The surface our binder covers belongs to a YajG family lipoprotein from Oceanospirillaceae. It is a stretch of helix with exposed valines and lysines, bordered by loops that carry a histidine and several charged side chains.

Here is the target: MRFLMMSVFASLLLLSGCSKFQPHQVDLQALHPKIDTKQRLPEGLTVEVETRDLRPDSLIGYRISRLSDRAPVELALPANMQINQGAKVALVKLDATPVASNAEVKLVLVLTDLSYSATVEALQTVTVKAGLEVKASKYNRSYTGNYNSQKQHQFVATPDLQENQAIVQEIILETLSRAFSDPQLLDFISQ

And here is the starting minibinder, 63 residues long: QPPLSFAQRFTPETQKLIAEQLERHGLGNFLKADGRVDEDDPEIKEINSLEDLQAFIVRKRSQ

A model of the two together, with the target as the first chain:
């Protein structure tokens, strides 16, 4: 009985040896956006950061094989928490002080888009897109900025998990960098 | 439980950010000769977040 079950189990493993095209669980990891401006915020300015993710679930798109197999690409962790960490890093680089509450400035960052799409011809082309809406409020004033980024990457072979993590992380970092390097947003926060 | 060390509290990238912010704000005396944060300094041991870092910088600059 046990040897028969081991034989059946071994046979099932051999059938799965023509392995399915696997999903990717992408981790954005620690986000350290570059600040592409020399403009800085007033030292000691307090900023409260809230982040929201308006996307319906963790799915950001599909990876494809050269045989046209499809598998989901998903976020491994909540994007809003990782983007919140990235926004606080950006504020520190700008000389502001992120605080949990009672800040002079409140920022609400909304992840409005994050997508991964792939096509295969001679090379695999992957397109990644990200979108952030930044709502800033100070006293009775408000400002809203919209920041969208898109990039294409070409691969000889279907990109692996680490390559996919890098390109998805990169598009989020670029979008955060655009937001926190925007002189109109920074002027609003400073006033 | 024992308190987390500086290297356990912060990723290598965040440790670099802290060092850069200390240097930029004239607090290079809290860095080792190789430019890394002096994690044995009792005031550095109290930095557990980026909020703590910025409060530390503001406090030192006002002295």
């Amino acid at each position: 009985m046990r040897f028969l079950m081991m034989s059946v189990f071994a046979s099932l493993l051999l059938l799965s040896g023509c392995s399915k095209f696997q999903p990717h669980q992408v981790d954005l990891q620690a986000l350290h956006p570059k600040i592409d401006t020399k403009q800085r915020l007033p030292e000691g300015l307090t900023v409260e950061v809230e982040t929201r993710d308006l996307r319906p679930d963790s799915l950001i798109g599909y990876r494809i094989s050269r045989l046209s197999d499809r598998a989901p690409v998903e976020l491994a962790l909540p994007a809003n928490m990782q983007i919140n960490q990235g926004a606080k890093v950006a504020l520190v680089k700008l000389d502001a002080t992120p605080v949990a509450s009672n800040a002079e400035v409140k920022l609400v960052l909304v992840l409005t888009d994050l997508s991964y799409s792939a096509t295969v011809e001679a090379l695999q082309t992957v397109t990644v897109k990200a979108g952030l809406e930044v709502k800033a409020s100070k006293y009775n004033r408000s400002y809203t900025g919209n920041y969208n980024s898109q990039k294409q990457h070409q691969f000889v072979a279907t990109p692996d998990l680490q390559e996919n993590q890098a390109i998805v992380q990169e598009i989020i970092l670029e979008t955060l960098s655009r937001a926190f390097s925007d002189p109109q947003l920074l002027d609003f926060i400073s006033q | 439980q024992p308190p987390l060390s500086f290297a356990q509290r912060f990723t290598p990238e965040t440790q670099k950010l802290i060092a850069e912010q200390l240097e930029r704000h004239g607090l290079g005396n809290f860095l080792k000769a190789d430019g890394r944060v002096d994690e044995d300094d009792p005031e550095i041991k109290e930095i557990n977040s980026l909020e703590d870092l910025q409060a530390f910088i503001v406090r030192k600059r006002s002295q």

The target's helix presents Q85, K88, V89, V92 and K93, and its loops supply H32, R40, E43, D95 and P98, among others. Every structure here is a prediction, and every verdict on binding is computed from those structures rather than measured. We compare each variant with the reference, the best design so far. At first that is the starting design, which the model cannot place on the target with confidence.

## Position 50

L50->V is predicted to be harmful. The mutation shortens a hydrophobic side chain in the binder's third helix. Neither version has a reliable pose, so we have no contacts to explain the difference, and leucine stays.

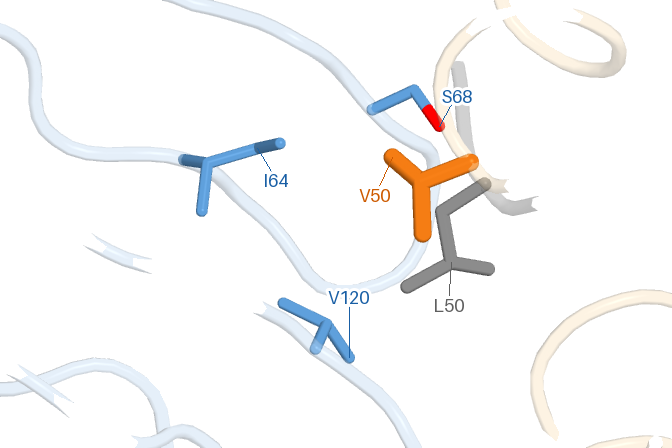
L50->V near target I64, S68 and V120, with the old binder overlaid on the new pose, the old side chain gray, the new one orange and target residues blue. In every panel, a dashed line is a polar contact in that particular model; the text follows the consensus of the predictions, so the two can differ.

## Position 8

With Q8->E, computed binding goes up. This puts a negative charge in a binder loop, yet E8 makes no lasting contact with the target, so the contacts leave the gain unexplained. The variant becomes the reference and gives us a pose to work from.

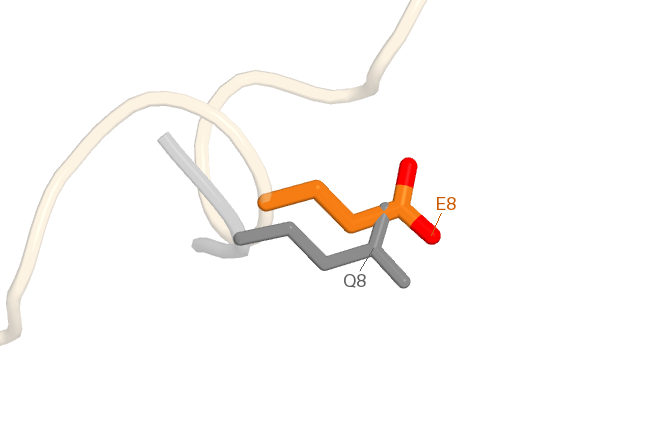
Q8->E, with no target residue close enough to be drawn.

## Position 51

E51->F sends computed binding sharply down. In the reference, E51 on the third helix rests against the target's V99. An aromatic ring might seem a reasonable neighbor for valine, but the variant has no dependable pose, and the old contact doesn't tell us why. We keep glutamate.

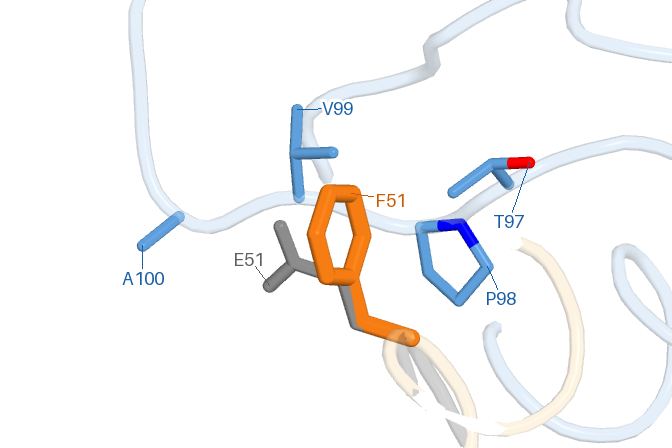
E51->F overlaid near target T97, P98, V99 and A100.

## Positions 24, 57 and 61

R24->F + I57->M + R61->E is predicted to be very harmful, and we set it aside. R24, on the binder's first helix, forms a salt bridge with target D95 and a hydrogen bond to the backbone of K93, despite the like charge of R40 nearby. On the third helix, I57 grazes target E43 and R61 forms a salt bridge with it.

The variant has no settled pose. Phenylalanine cannot make R24's bonds, and E61 would set acid against acid, but we cannot divide the blame.

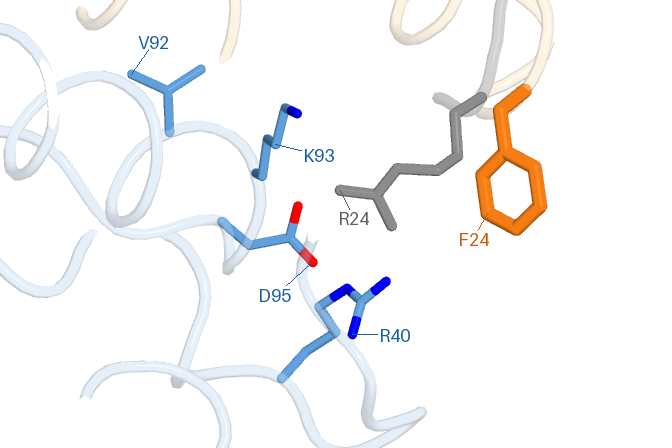
R24->F overlaid near target R40, V92, K93 and D95.

## Position 13

Computed binding rises steeply with E13->L. Both side chains lie against the target's H32 from the first helix, so the partner is unchanged. Leucine probably offers the histidine ring a better nonpolar surface, without a charge that must shed water. This is our new reference.

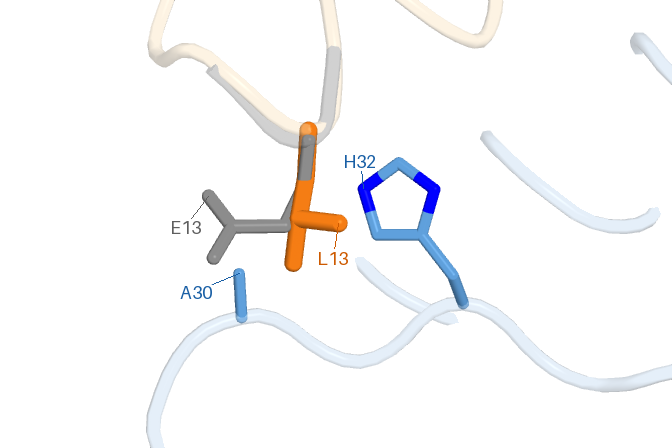
E13->L beside target A30 and H32.

## Position 24

R24->Q is predicted to do great harm. Glutamine can still donate hydrogen bonds, but it is shorter and neutral, and the model no longer places the binder confidently. Arginine's salt bridge to target D95 and its reach to the K93 backbone apparently outweigh any repulsion from R40. Arginine stays.

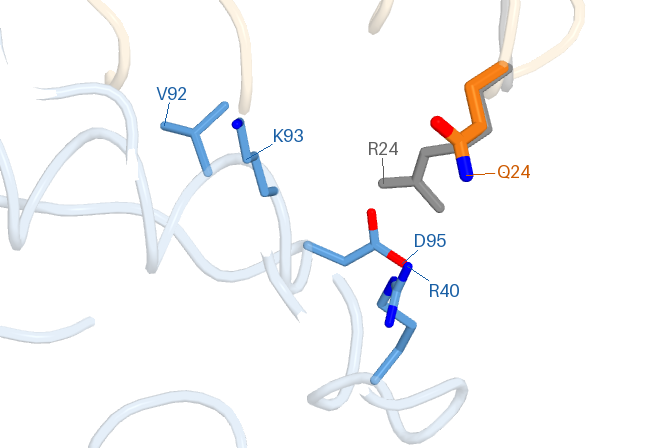
R24->Q overlaid near target R40, V92, K93 and D95.

## Position 14

After T14->A, computed binding falls a long way. T14, on the first helix, only brushes the target's H32, yet with alanine the pose becomes uncertain. Perhaps a polar group matters here, though so light a contact hardly explains the loss. We retain threonine.

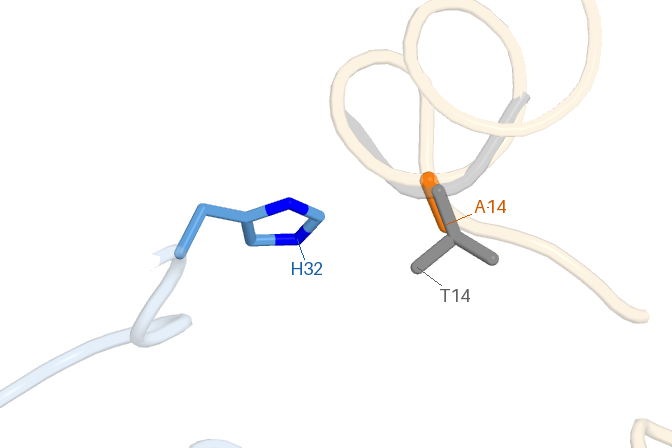
T14->A overlaid near target H32.

## Position 50 again

L50->H is predicted to be strongly harmful. In the reference, L50 nestles against V89 and V92 on the target's helix. A polar ring is probably a poor match for those valines, and no convincing pose emerges. The reference stands.

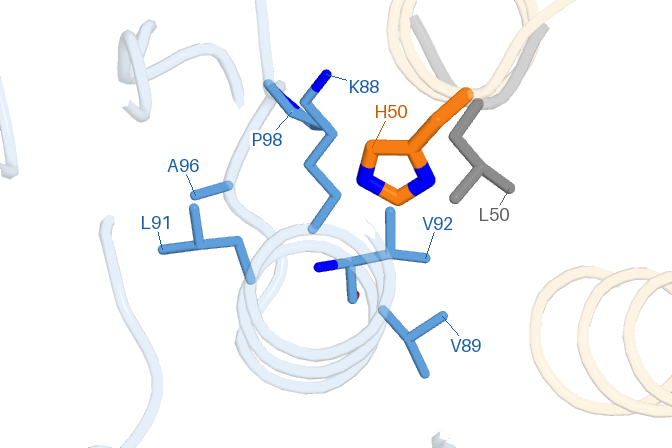
L50->H overlaid near target K88, V89, V92 and P98.

## Positions 13 and 24

For L13->M + R24->D, computed binding drops heavily, so neither is kept. Methionine replaces the leucine lying on target H32, while aspartate would turn the attraction to target D95 into repulsion. The pose is now unreliable. Since losing R24 alone is already costly, we learn little about methionine.

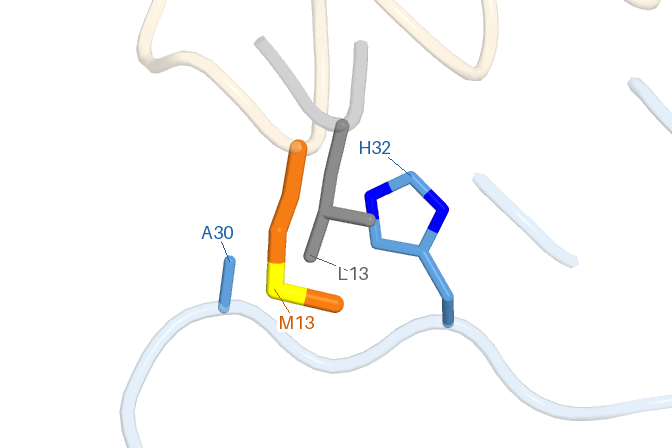
L13->M beside target A30 and H32.

## Positions 14, 48 and 61

T14->N + N48->K + R61->I is predicted to be highly harmful. In the reference, T14 skims target H32, N48 sits in a loop with no persistent target contact, and R61 both leans on target E43 and pairs with its charge. The variant cannot be placed reliably and is dropped. The lost salt bridge is a suspect, but this comparison cannot isolate it.

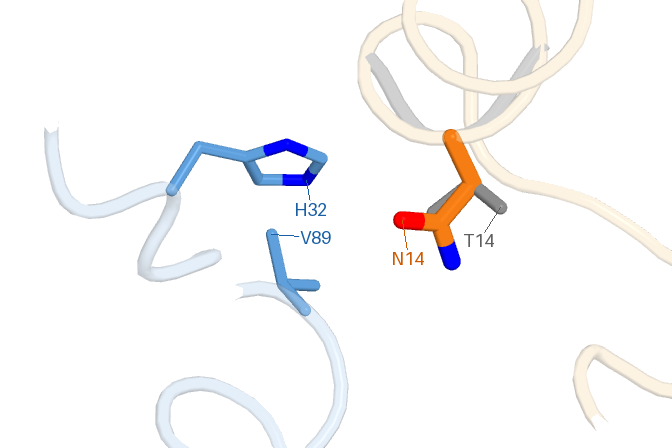
T14->N overlaid near target H32 and V89.

## Position 61

R61->I by itself takes computed binding far down. Isoleucine has neither the reach nor the charge to pair with target E43, and the pose again becomes doubtful. This mutation could account for the previous result, although it doesn't clear the other two. R61 remains.

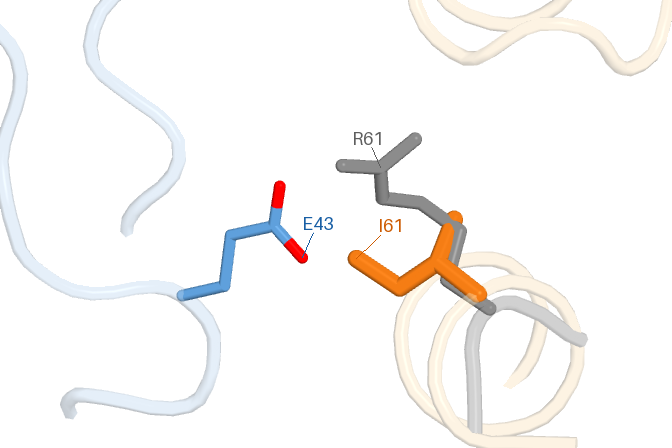
R61->I overlaid near target E43.

## Position 54

Q54->R is predicted to be very harmful. From the third helix, Q54 fits against the target's V92 and T97 and hydrogen-bonds to the backbone of A96. The arginine variant finds no trustworthy pose, possibly because this niche suits a shorter, neutral side chain. We keep glutamine.

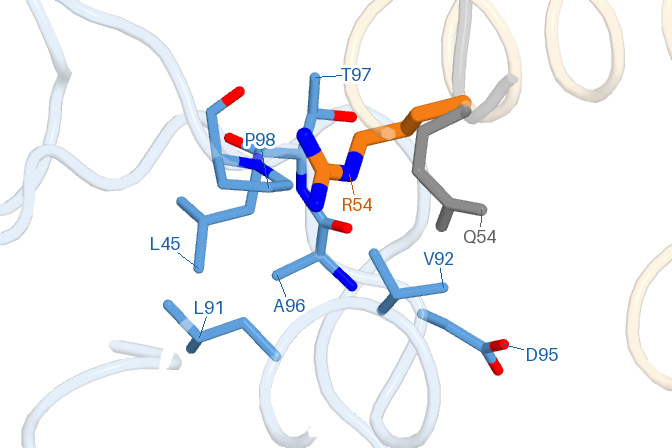
Q54->R overlaid near target V92, D95, A96 and T97.

## Position 13 again

Computed binding plunges with L13->A. Alanine leaves just a methyl group where leucine covers target H32, and the binder's placement becomes uncertain. Taken with the glutamate result, this suggests the position needs bulk as well as nonpolar character. Leucine stays.

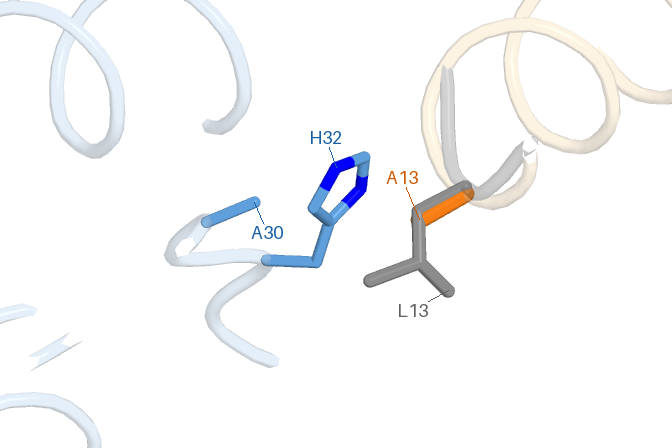
L13->A beside target A30 and H32.

## Positions 24 and 61

R24->M + R61->H is predicted to be severely harmful and is not carried forward. Methionine is long but cannot replace the bonds to target D95 and K93. Histidine is short and mostly neutral, a doubtful partner for target E43. There is no firm pose, and either mutation could be responsible.

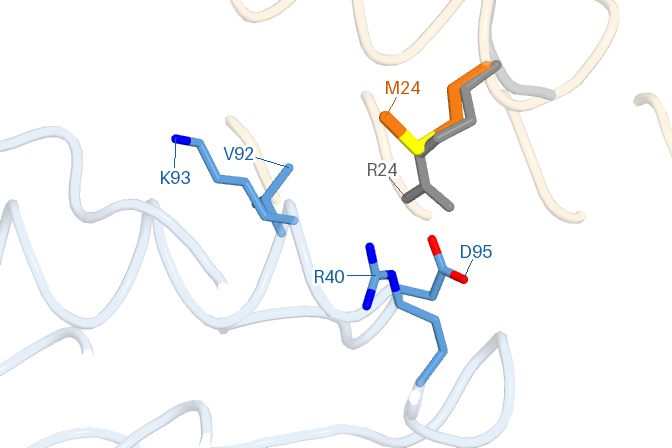
R24->M overlaid near target R40, V92, K93 and D95.

## Positions 14 and 61

With T14->D + R61->K, computed binding goes up. Where threonine only brushes target H32, D14 makes a hydrogen bond to it. K61 preserves both the packing and the salt bridge with target E43, so lysine appears able to do arginine's job. The new bond is a plausible source of the gain, though the two mutations arrive together. Both enter the reference.

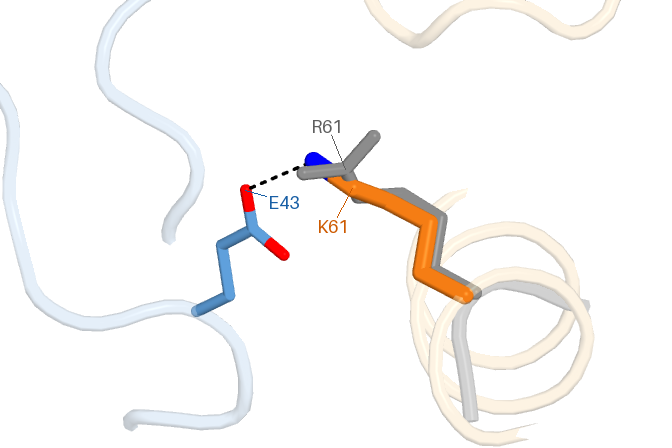
R61->K beside target E43.

## Positions 7, 50 and 51

A7->S + L50->V + E51->F is predicted to be helpful, and becomes the reference. Loop position 7 has no stable target contact before or after. V50 withdraws from target V89 and only grazes V92, while F51 lies against K88, V89 and P98 instead of glutamate's partner, V99.

The rest of the interface adjusts. Binder Q21 gains a hydrogen bond to D95, R24 settles against R40, and L53 meets V92. Meanwhile binder L17 loses its packing with V89, and Q21 and Q54 lose theirs with V92.

Recall that L50->V and E51->F are each predicted to be harmful alone, in earlier backgrounds. The smaller valine may make room for the ring, but S7 and the intervening mutations could also matter.

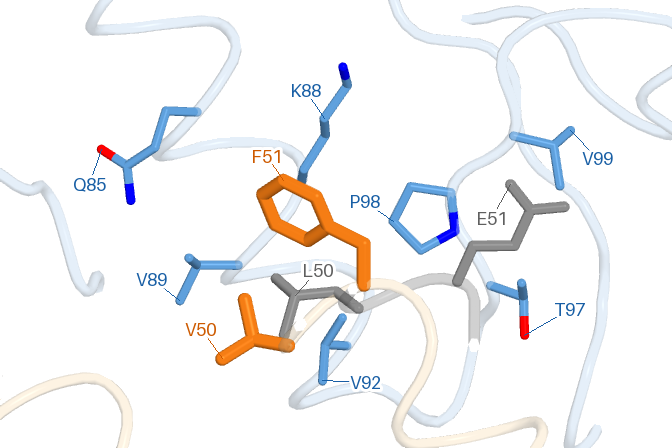
E51->F + L50->V near target K88, V89, V92 and P98.

## Position 54 again

In this background too, Q54->R drives computed binding far down. Q54 now hydrogen-bonds to target E43 and rests on D95. R54 gives up E43 but packs against D95 and T97, forming both a salt bridge and a backbone hydrogen bond with D95.

Look at the neighbors, though. Binder Q21 loses its hydrogen bonds to D95 and the V92 backbone, and binder H25 no longer rests on E43. The longer side chain seems to disrupt more than it adds, so glutamine stays.

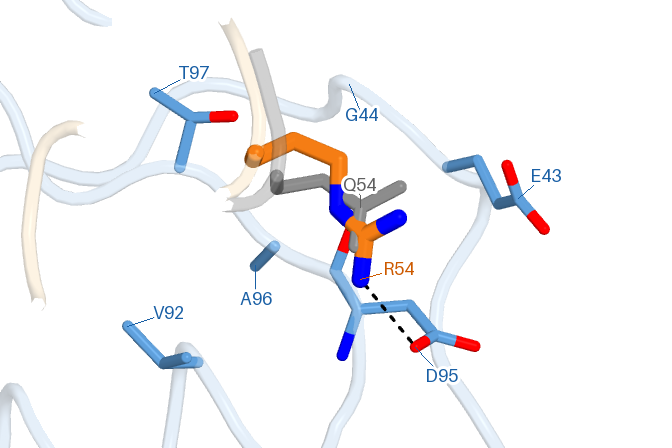
Q54->R beside target E43, V92, D95 and T97.

## Position 14 again

D14->N is predicted to be very harmful. Asparagine is about the same size as aspartate but lacks its charge, and the model loses confidence in the pose. The carboxylate is probably the better hydrogen-bond partner for target H32. We keep D14.

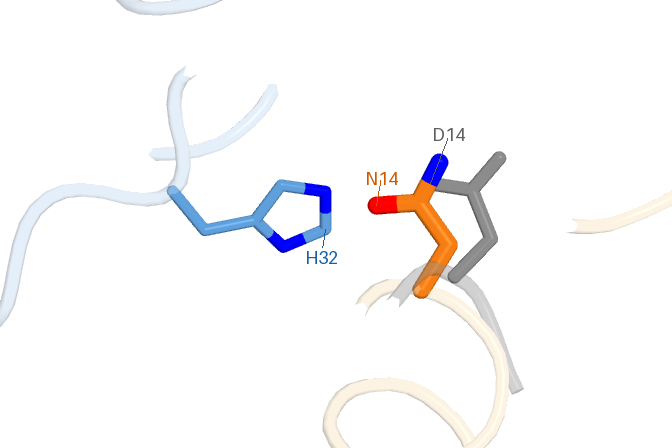
D14->N overlaid near target H32.

## What this target wants

The best design is the reference produced by A7->S + L50->V + E51->F, which also carries Q8->E, E13->L, T14->D and R61->K. Its computed binding is far above that of the start, and its interface is modelled with confidence.

Its sequence is: QPPLSFSERFTPLDQKLIAEQLERHGLGNFLKADGRVDEDDPEIKEINSVFDLQAFIVRKKSQ

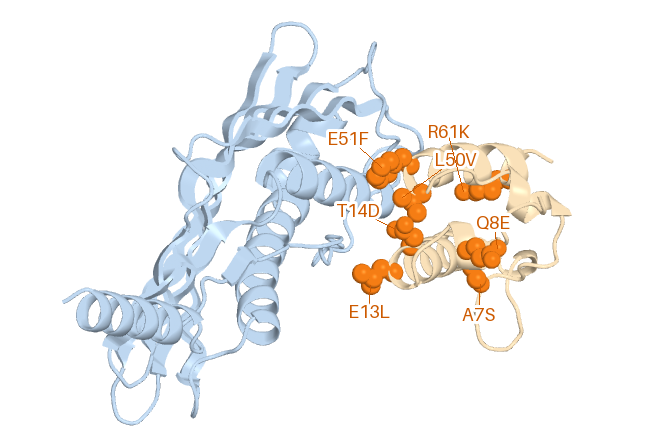
The final complex, with the target pale blue, the binder pale orange and side chains that differ from the start as orange spheres.

The predictions favor a binder whose first and third helices carry the interface. At target H32, they favor a bulky nonpolar leucine at binder position 13 and a negatively charged hydrogen-bond acceptor at 14. Along the target's helix, binder L17 and L53 cover V92, and F51, accompanied by the smaller V50, covers K88, V89 and P98.

The target's acidic loop residues call for well-placed polar partners: arginine at 24 for D95, arginine or lysine at 61 for E43, and neutral glutamine at 54. Binder Q21 and H25 add hydrogen bonds to D95, though neither is tested by mutation.

The predictions argue against removing the charge at 24, 61 or D14, shrinking 13 to alanine, or putting histidine against the valines at 50. They also disfavor arginine at 54, where even a new salt bridge comes with the loss of neighboring bonds.